# Mutating an antibody against a DUF2642 domain-containing protein

The target is a DUF2642 domain-containing protein from Bacillales.

Target sequence: MVQPGNFPNYYLLDALQSYLGKMVAVQQTGNHVQQGILTSICPDYITLDVYGVPFFIRIEQVVWVNPLTRT

Starting antibody Fv, with each chain numbered sequentially: VH: QVQLLESGGKLVKPGGSLRLSCAASGFALGDYRMIWIRQAPGKGLEWISYILKSGGIGIYADSLMGRFTISRDNAKNSLYLQMNSLRTEDTAVYYCARLKATLDSRGNVEPRFDHWGQGTLVTVSS VL: DIVMTQSPLSLPVTPGEPASISCRSSQSVVFSNGNNMLEWYLQKPGQSPQLLIYLASKRFSGVPDRFSGSGSGTDFTLKISRVEAEDAGVYYCMQINLFPYTFGGGTKVEIK

Backbone model:
């Protein structure tokens, strides 16, 4: 049985490409928000750089992403 | 110990170009985030740019209008600022600084700019 | 941009007396982990800035305990409990929460 989430994430991952190198806030499941610079986007996770510390966030744990930069 | 030494500042004419260097010693520059800051004579401090650890993405103050490029060469342990289309308002002492980040016992990131260079003067004048 | 406003602009102080410097930000400097991303620097005459306080209240290594930082959110204070001659210079606050990183306008501390 193929998990449908792998294909629906395509559009989210595509939308996130324009925010590479930008400060974002990521709402995760469990009501946790993490702020950081979006440095990579992979099929199953994104990476935030938090003052030089990498945070790997599984895409299935992402509720929303909000840019924190004014442009 | 940890030291940062800026160089390359000199007198240039408006419209000219100049590359500043920041030589690091006592640490591997590629392991840290680095910034450039400037201070016009008799004025306060202005952040210019920020570079991620691996020599990747540069982030810039909008006031630079795309005229400056931050870069690094980890093999030479050096940070660079390429300045193009220089203007009289770019006259300043330019500093580089290192961002150190540690984790507290709860895993929270605790950043600070713990080392600054001594600065290099750029003068833009006819 | 987060505007950082310092007061006073100039602070003449008699040696041995306390000093207090205010820094107010136009927006919150609180990071997602709850830390106040606010630093204090001293720039002595003819020198580069040097870090005194980070995370609003933590003293950097080697900084004397007469320096203390306090505040949260948008209102911050640097205090020097007993000013010494070597404390003369310009004090800056800096927020590192959001780009562009921004500094206060500076407070010149003069020893009388």
């Amino acid at each position: 049985m193929v998990q449908p989430g792998n294909f629906p994430n395509y559009y989210l991952l595509d939308a996130l490409q324009s925010y590479l190198g930008k400060m974002v806030a990521v709402q995760q499941t469990g009501n946790h928000v993490q702020q950081g610079i979006l440095t990579s986007i992979c099929p199953d996770y994104i990476t935030l750089d938090v003052y030089g510390v990498p945070f790997f966030i599984r895409i299935e744990q992402v509720v929303w992403v909000n840019p924190l930069t004014r442009t | 110990q940890v030291q940062l030494l800026e160089s390359g500042g000199k007198l240039v004419k408006p419209g000219g170009s100049l590359r500043l260097s920041c030589a690091a010693s006592g640490f591997a520059l590629g392991d840290y985030r680095m910034i450039w800051i400037r201070q016009a004579p008799g004025k306060g401090l202005e952040w210019i740019s920020y570079i991620l650890k691996s020599g990747g993405i540069g982030i810039y103050a909008d006031s630079l209008m795309g005229r400056f490029t931050i870069s690094r060469d980890n093999a030479k342990n050096s940070l660079y600022l390429q300045m193009n289309s220089l203007r009289t308002e770019d006259t300043a002492v330019y500093y580089c600084a290192r961002l150190k980040a540690t984790l507290d016992s709860r895993g929270n990131v605790e950043p600070r700019f713990d080392h600054w260079g001594q600065g290099t003067l750029v003068t833009v004048s006819s | 941009d987060i505007v950082m406003t310092q007061s006073p602009l100039s602070l003449p102080v008699t040696p041995g007396e306390p000093a207090s410097i205010s820094c107010r930000s136009s927006q919150s400097v609180v990071f997602s982990n709850g830390n106040n991303m606010l630093e204090w620097y001293l720039q002595k005459p003819g020198q580069s800035p040097q870090l005194l306080i980070y995370l609003a209240s933590k003293r950097f290594s080697g900084v004397p305990d007469r320096f203390s930082g306090s505040g949260s959110g948008t209102d911050f204070t640097l205090k020097i409990s007993r000013v010494e001659a070597e404390d003369a210079g310009v004090y800056y606050c800096m927020q590192i929460n959001l780009f562009p990183y921004t500094f206060g306008g500076g407070t010149k501390v003069e020893i009388k």

All structures and binding outcomes here are predictions, with no affinity measurements to back them.

## The loops around target Tyr51 and Gln35

The first step mutates heavy-chain proline 111 to threonine in CDR-H3, and the predicted effect is strongly negative. Pro111 rests against target Tyr51, whereas the mutant cannot be placed on the target with confidence, so its contacts are unknown. Proline restricts the backbone and may hold this loop in shape as well as supplying a nonpolar surface. The starting design remains the incumbent, the best design so far.

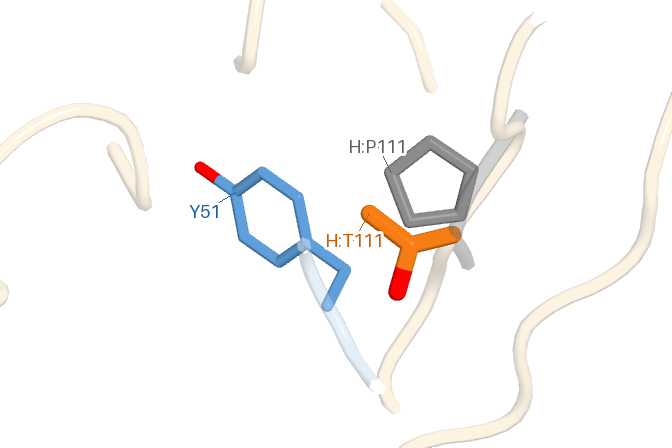
Heavy-chain proline 111 to threonine near target Tyr51, with the old side chain in gray, the new one in orange and the target in blue. Dashes in these pictures mark polar contacts in a single prediction; a bond that most other predictions lack is treated as absent in the text.

Light-chain phenylalanine 31 to histidine, in CDR-L1, is expected to enhance affinity. Phenylalanine lies against target Gln35, Val50 and Tyr51. Histidine gives up Val50, keeps the others and hydrogen-bonds to the Gln35 backbone, while light-chain Ser32 gains a bond to the backbone of target Val33. A ring that can also form hydrogen bonds seems to suit this accessible stretch of backbone. The mutant becomes the incumbent.

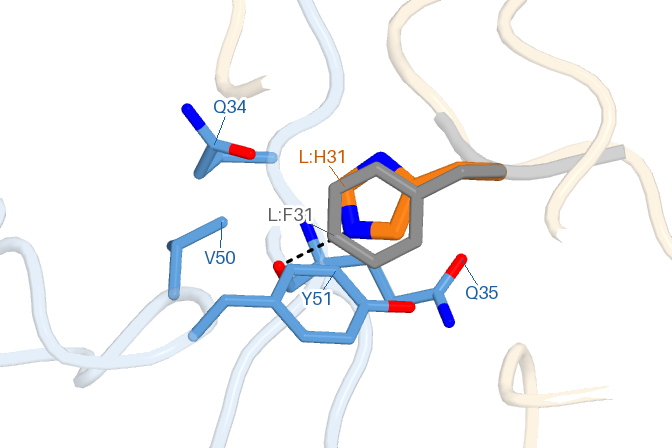
Light-chain phenylalanine 31 to histidine, with target Gln34, Gln35, Val50 and Tyr51.

In CDR-L3, light-chain asparagine 97 to tyrosine comes out behind in the prediction. Asn97 hydrogen-bonds to target Gln35 through both backbone and side chain. Tyrosine loses these bonds and only grazes target Met23, Gln35 and Tyr51, and light-chain Ser32 loses contact with target Gln34. The large ring is apparently a poor substitute for a compact amide, so Asn97 stays.

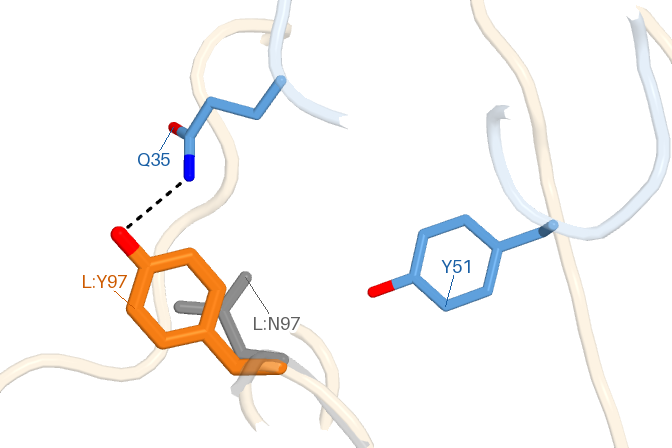
Light-chain asparagine 97 to tyrosine, beside target Gln35 and Tyr51.

## CDR-H2 and target Ile37

Heavy-chain tyrosine 50 to isoleucine is predicted to be harmless, though no improvement. Tyrosine only brushes target Ile37, Asp49, Tyr51 and Gly52, and isoleucine makes no lasting contact, so there is probably little to lose. Nearby, heavy-chain Arg33 shifts its packing from target Gly52 to Tyr51, and heavy-chain Lys53 settles against Gly52. The incumbent is kept.

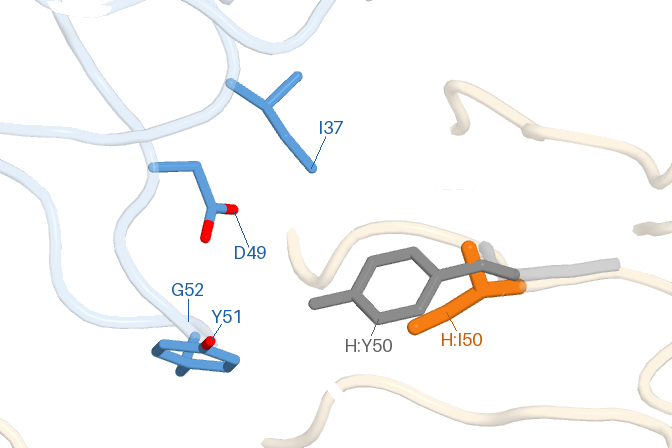
Heavy-chain tyrosine 50 to isoleucine, with target Ile37, Asp49, Tyr51 and Gly52.

For heavy-chain isoleucine 59 to histidine, the predicted effect is neutral. Isoleucine touches target Ile37, while histidine finds no stable partner, and heavy-chain Arg33 and Lys53 shift as in the previous step. This hydrophobic contact appears either dispensable or offset by those shifts. The mutation is not carried forward.

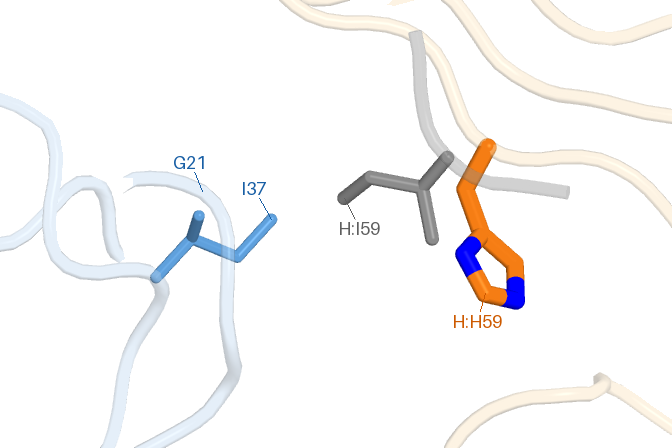
Heavy-chain isoleucine 59 to histidine, near target Gly21 and Ile37.

Mutating heavy-chain leucine 52 to phenylalanine is expected to reduce affinity. Leucine contacts target Ile37, and phenylalanine keeps that contact while also reaching Thr39 and Asp49. The contacts alone do not explain the loss, although a rigid nonpolar ring might crowd these polar target residues. Leu52 is retained.

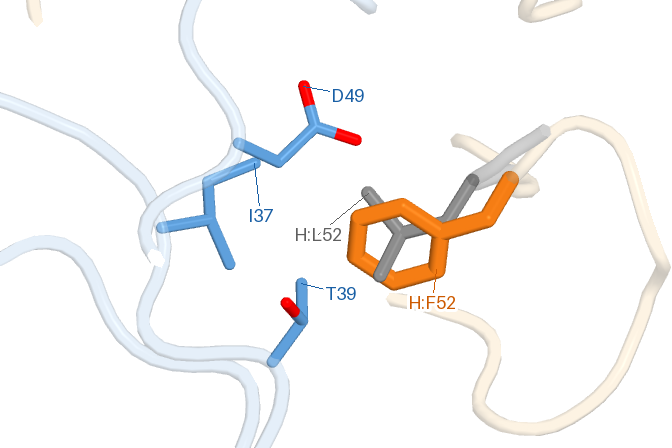
Heavy-chain leucine 52 to phenylalanine, with target Ile37, Thr39 and Asp49.

## CDR-L1, from target Val33 to Tyr51

Light-chain serine 32 to glutamine comes out level in the prediction. The serine hydroxyl bonds to the backbone of target Val33 and Gln35. Glutamine loses those bonds and a contact with target Gln34, but lies against Ala25, Val33 and Gln35 and keeps the bond from its own backbone to Gln35. Packing plausibly makes up for the lost bonds. The incumbent stands.

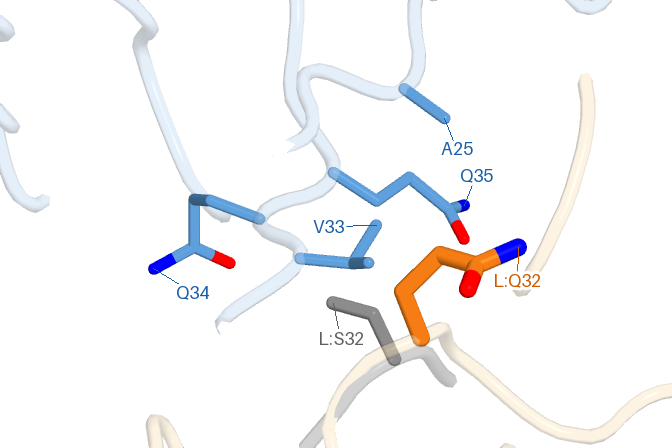
Light-chain serine 32 to glutamine, alongside target Ala25, Val33, Gln34 and Gln35.

The next step, light-chain histidine 31 to serine, is predicted to be harmful. Histidine bonds to the backbone of target Gln35 and sits against Gln35 and Tyr51, whereas serine hardly reaches Gln35. In this incumbent, nothing appears to compensate for the missing ring, and His31 stays.

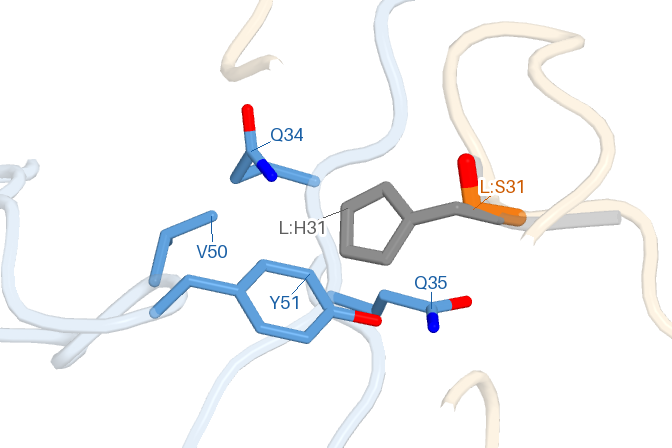
Light-chain histidine 31 to serine, with target Gln34, Gln35, Val50 and Tyr51.

Light-chain methionine 37 to tyrosine is expected to reduce affinity sharply. Either residue contacts target Tyr51, but the neighbours suffer: light-chain His31 loses Tyr51, and light-chain Ser32 loses both its contact with target Gln34 and its backbone bond to Gln35. Flexible methionine probably fits a space where a stiff ring disturbs the loop. The mutation is dropped.

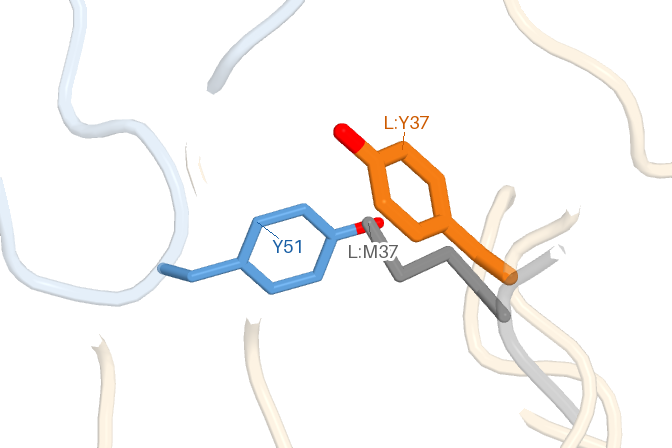
Light-chain methionine 37 to tyrosine, next to target Tyr51.

## Across the heavy-chain loops

In CDR-H3, heavy-chain leucine 103 to tryptophan has a negative predicted effect. Both side chains lean on target Val53, so the contacts offer no clear cause. The much larger indole finds no additional partner, and the incumbent keeps leucine.

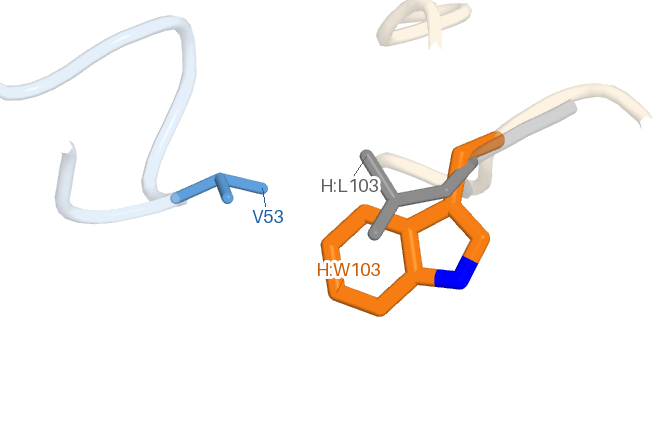
Heavy-chain leucine 103 to tryptophan, beside target Val53.

Heavy-chain isoleucine 59 to tryptophan, in CDR-H2, is expected to leave affinity about the same. Like histidine at this position, tryptophan lets go of target Ile37 without forming a steady replacement, and heavy-chain Arg33 and Lys53 rearrange in the same way. The position looks tolerant of quite different side chains, but without a gain Ile59 remains.

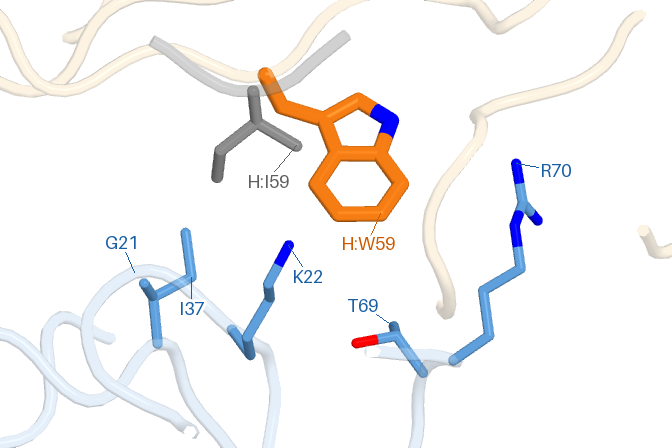
Heavy-chain isoleucine 59 to tryptophan, with target Gly21, Lys22, Ile37, Thr69 and Arg70.

In CDR-H1, heavy-chain arginine 33 to asparagine comes out ahead in the prediction. Arginine forms a salt bridge with target Asp49 and touches Gly52, while asparagine simply hydrogen-bonds to Asp49. Heavy-chain Leu52 moves from target Ile37 to Asp49, and heavy-chain Ile57 gains target Gly21 and Thr39. Light-chain Ser32 and Ile96 stop packing against target Gln34 and Tyr51, respectively. The shorter side chain may let CDR-H2 settle closer while still giving Asp49 a polar partner. This design, which also carries light-chain His31, becomes the incumbent.

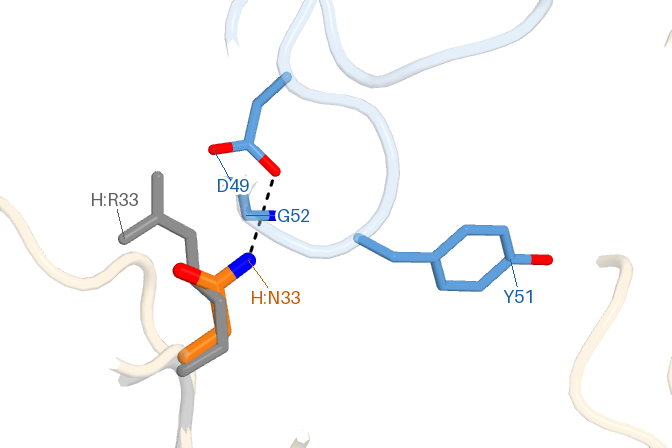
Heavy-chain arginine 33 to asparagine, near target Asp49, Tyr51 and Gly52.

## The target strands at Val33, Phe55 and Asp49

The predicted effect of light-chain serine 32 to leucine, in CDR-L1, is negligible. Leucine cannot make serine's side-chain bonds to the backbone of target Val33 and Gln35, but it covers Ala25, Val33 and Gln35 and preserves its own backbone bond to Gln35. As with glutamine, the exchange of bonds for packing seems about even. Ser32 is kept.

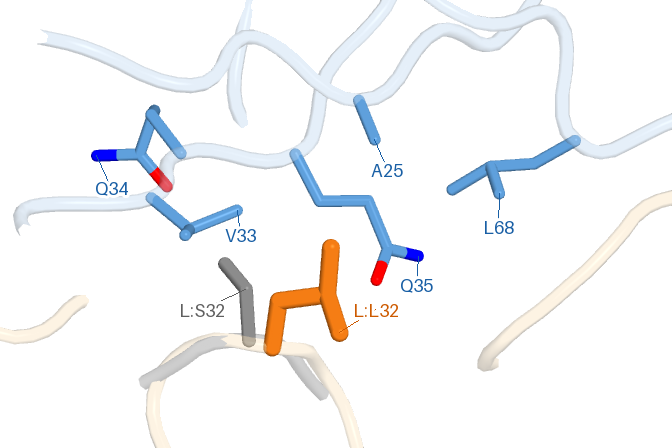
Light-chain serine 32 to leucine, with target Ala25, Val33, Gln34, Gln35 and Leu68.

Heavy-chain glycine 107 to glutamate, in CDR-H3, roughly ties with the incumbent in the prediction. Both residues only skim target Phe55. The added charge presumably sits at the rim of the interface, where it has little influence, and it is not adopted.

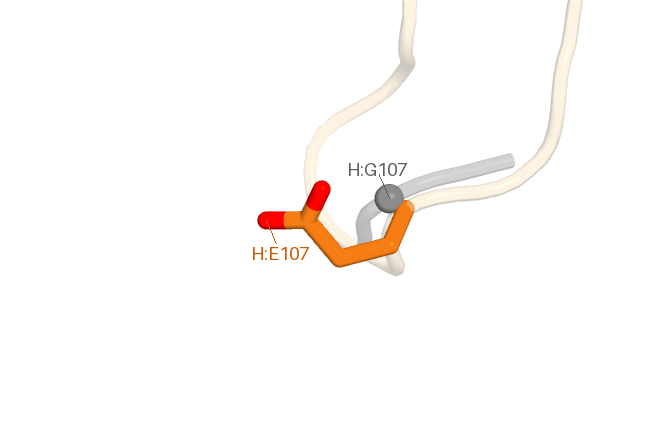
Heavy-chain glycine 107 to glutamate, with no target residue near enough to be drawn.

Back in CDR-H1, heavy-chain asparagine 33 to tyrosine is predicted to be harmful. Tyrosine still bonds to target Asp49, adds a bond to the Gly52 backbone and presses against Asp49, Tyr51 and Gly52. Heavy-chain Lys53 also gains packing against Gly52. These extra contacts do not account for the result, but both tyrosine and arginine trail asparagine, which suggests that size carries a cost here. Asn33 stays.

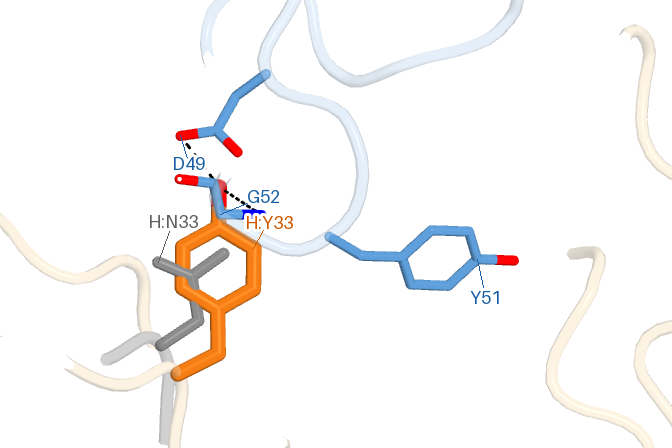
Heavy-chain asparagine 33 to tyrosine, with target Asp49, Tyr51 and Gly52.

## The light chain beside target Tyr51

Light-chain isoleucine 96 to leucine, in CDR-L3, is predicted to be harmless but of no benefit. Both residues hydrogen-bond to target Tyr51 through their backbone, and leucine adds packing against it. The backbone bond, which either isomer can supply, may be the more important interaction. The incumbent is unchanged.

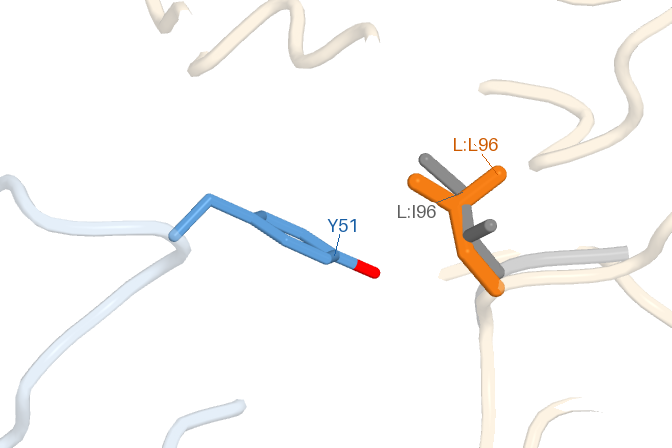
Light-chain isoleucine 96 to leucine, next to target Tyr51.

In CDR-L1, light-chain methionine 37 to phenylalanine falls behind in the prediction. The ring keeps methionine's contact with target Tyr51, light-chain Asn97 gains a backbone bond to Tyr51, and heavy-chain Leu52 regains target Ile37. However, light-chain His31 loses Tyr51, just as it does with tyrosine at position 37. That shared loss points to the aromatic ring as a likely problem, and Met37 is retained.

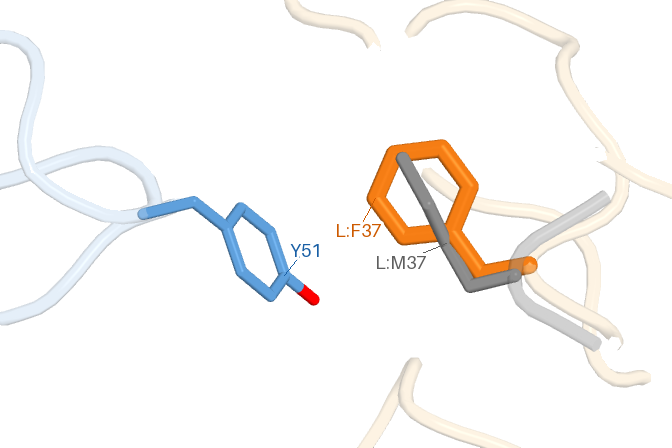
Light-chain methionine 37 to phenylalanine, beside target Tyr51.

Light-chain histidine 31 to serine, now made in the presence of heavy-chain Asn33, has a neutral predicted effect. Serine again loses the bond to target Gln35 and the contact with Tyr51, leaving only a faint touch on Gln35. This time light-chain Ser32 gains packing against target Gln34 and Gln35, and heavy-chain Leu52 regains target Ile37, which may compensate. A mutation's effect can thus depend on the rest of the design. His31 is kept.

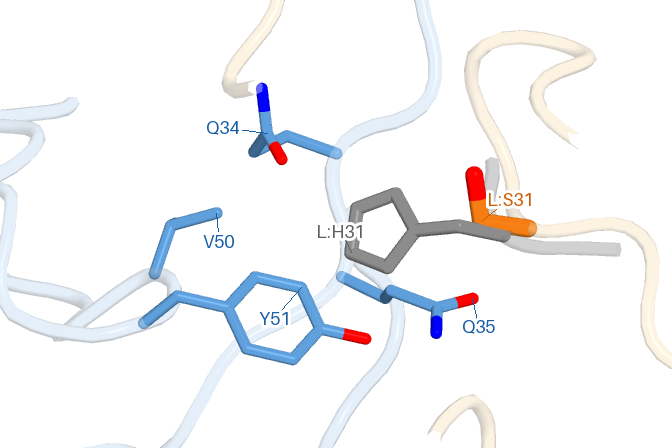
Light-chain histidine 31 to serine, near target Gln34, Gln35, Val50 and Tyr51.

## The whole interface

The best design combines light-chain phenylalanine 31 to histidine with heavy-chain arginine 33 to asparagine. It comes out far ahead of the start in the prediction, and its interface is modelled with confidence.

Final sequence: VH: QVQLLESGGKLVKPGGSLRLSCAASGFALGDYNMIWIRQAPGKGLEWISYILKSGGIGIYADSLMGRFTISRDNAKNSLYLQMNSLRTEDTAVYYCARLKATLDSRGNVEPRFDHWGQGTLVTVSS VL: DIVMTQSPLSLPVTPGEPASISCRSSQSVVHSNGNNMLEWYLQKPGQSPQLLIYLASKRFSGVPDRFSGSGSGTDFTLKISRVEAEDAGVYYCMQINLFPYTFGGGTKVEIK

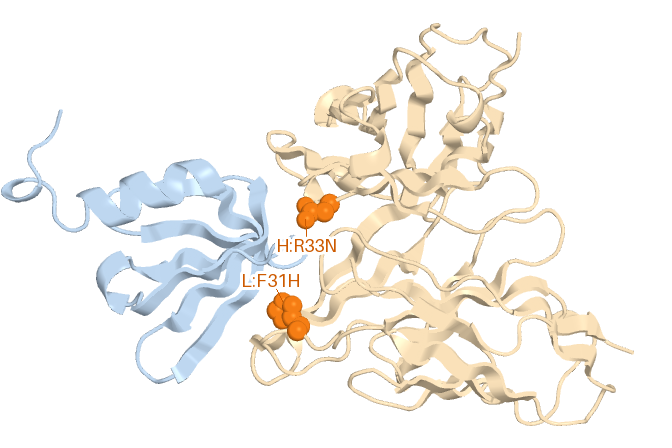
The final complex, with the target in pale blue, the antibody in pale orange and the side chains that differ from the start as orange spheres.

The predictions favor a binder that surrounds target Tyr51 with modestly sized nonpolar side chains: heavy-chain Leu99, Ala101, Val109 and Pro111, and light-chain Met37, supported by a backbone bond from light-chain position 96. Of those side chains, only Pro111 and Met37 are tested, and both are worth preserving.

Along target Val33 to Gln35, they favor compact hydrogen-bonding partners: asparagine at light-chain 97 and histidine at light-chain 31, although histidine's advantage over serine depends on the background. Opposite target Asp49, they prefer a short, neutral amide at heavy-chain 33, even to a salt bridge. Heavy-chain 50, 59 and 107 and light-chain 32 and 96 accept the replacements tried without predicted gain.

The main thing to avoid is added aromatic bulk at heavy-chain 33, 52 and 103 or light-chain 37 and 97. At each of these positions a large ring is expected to reduce affinity, even where it touches more of the target.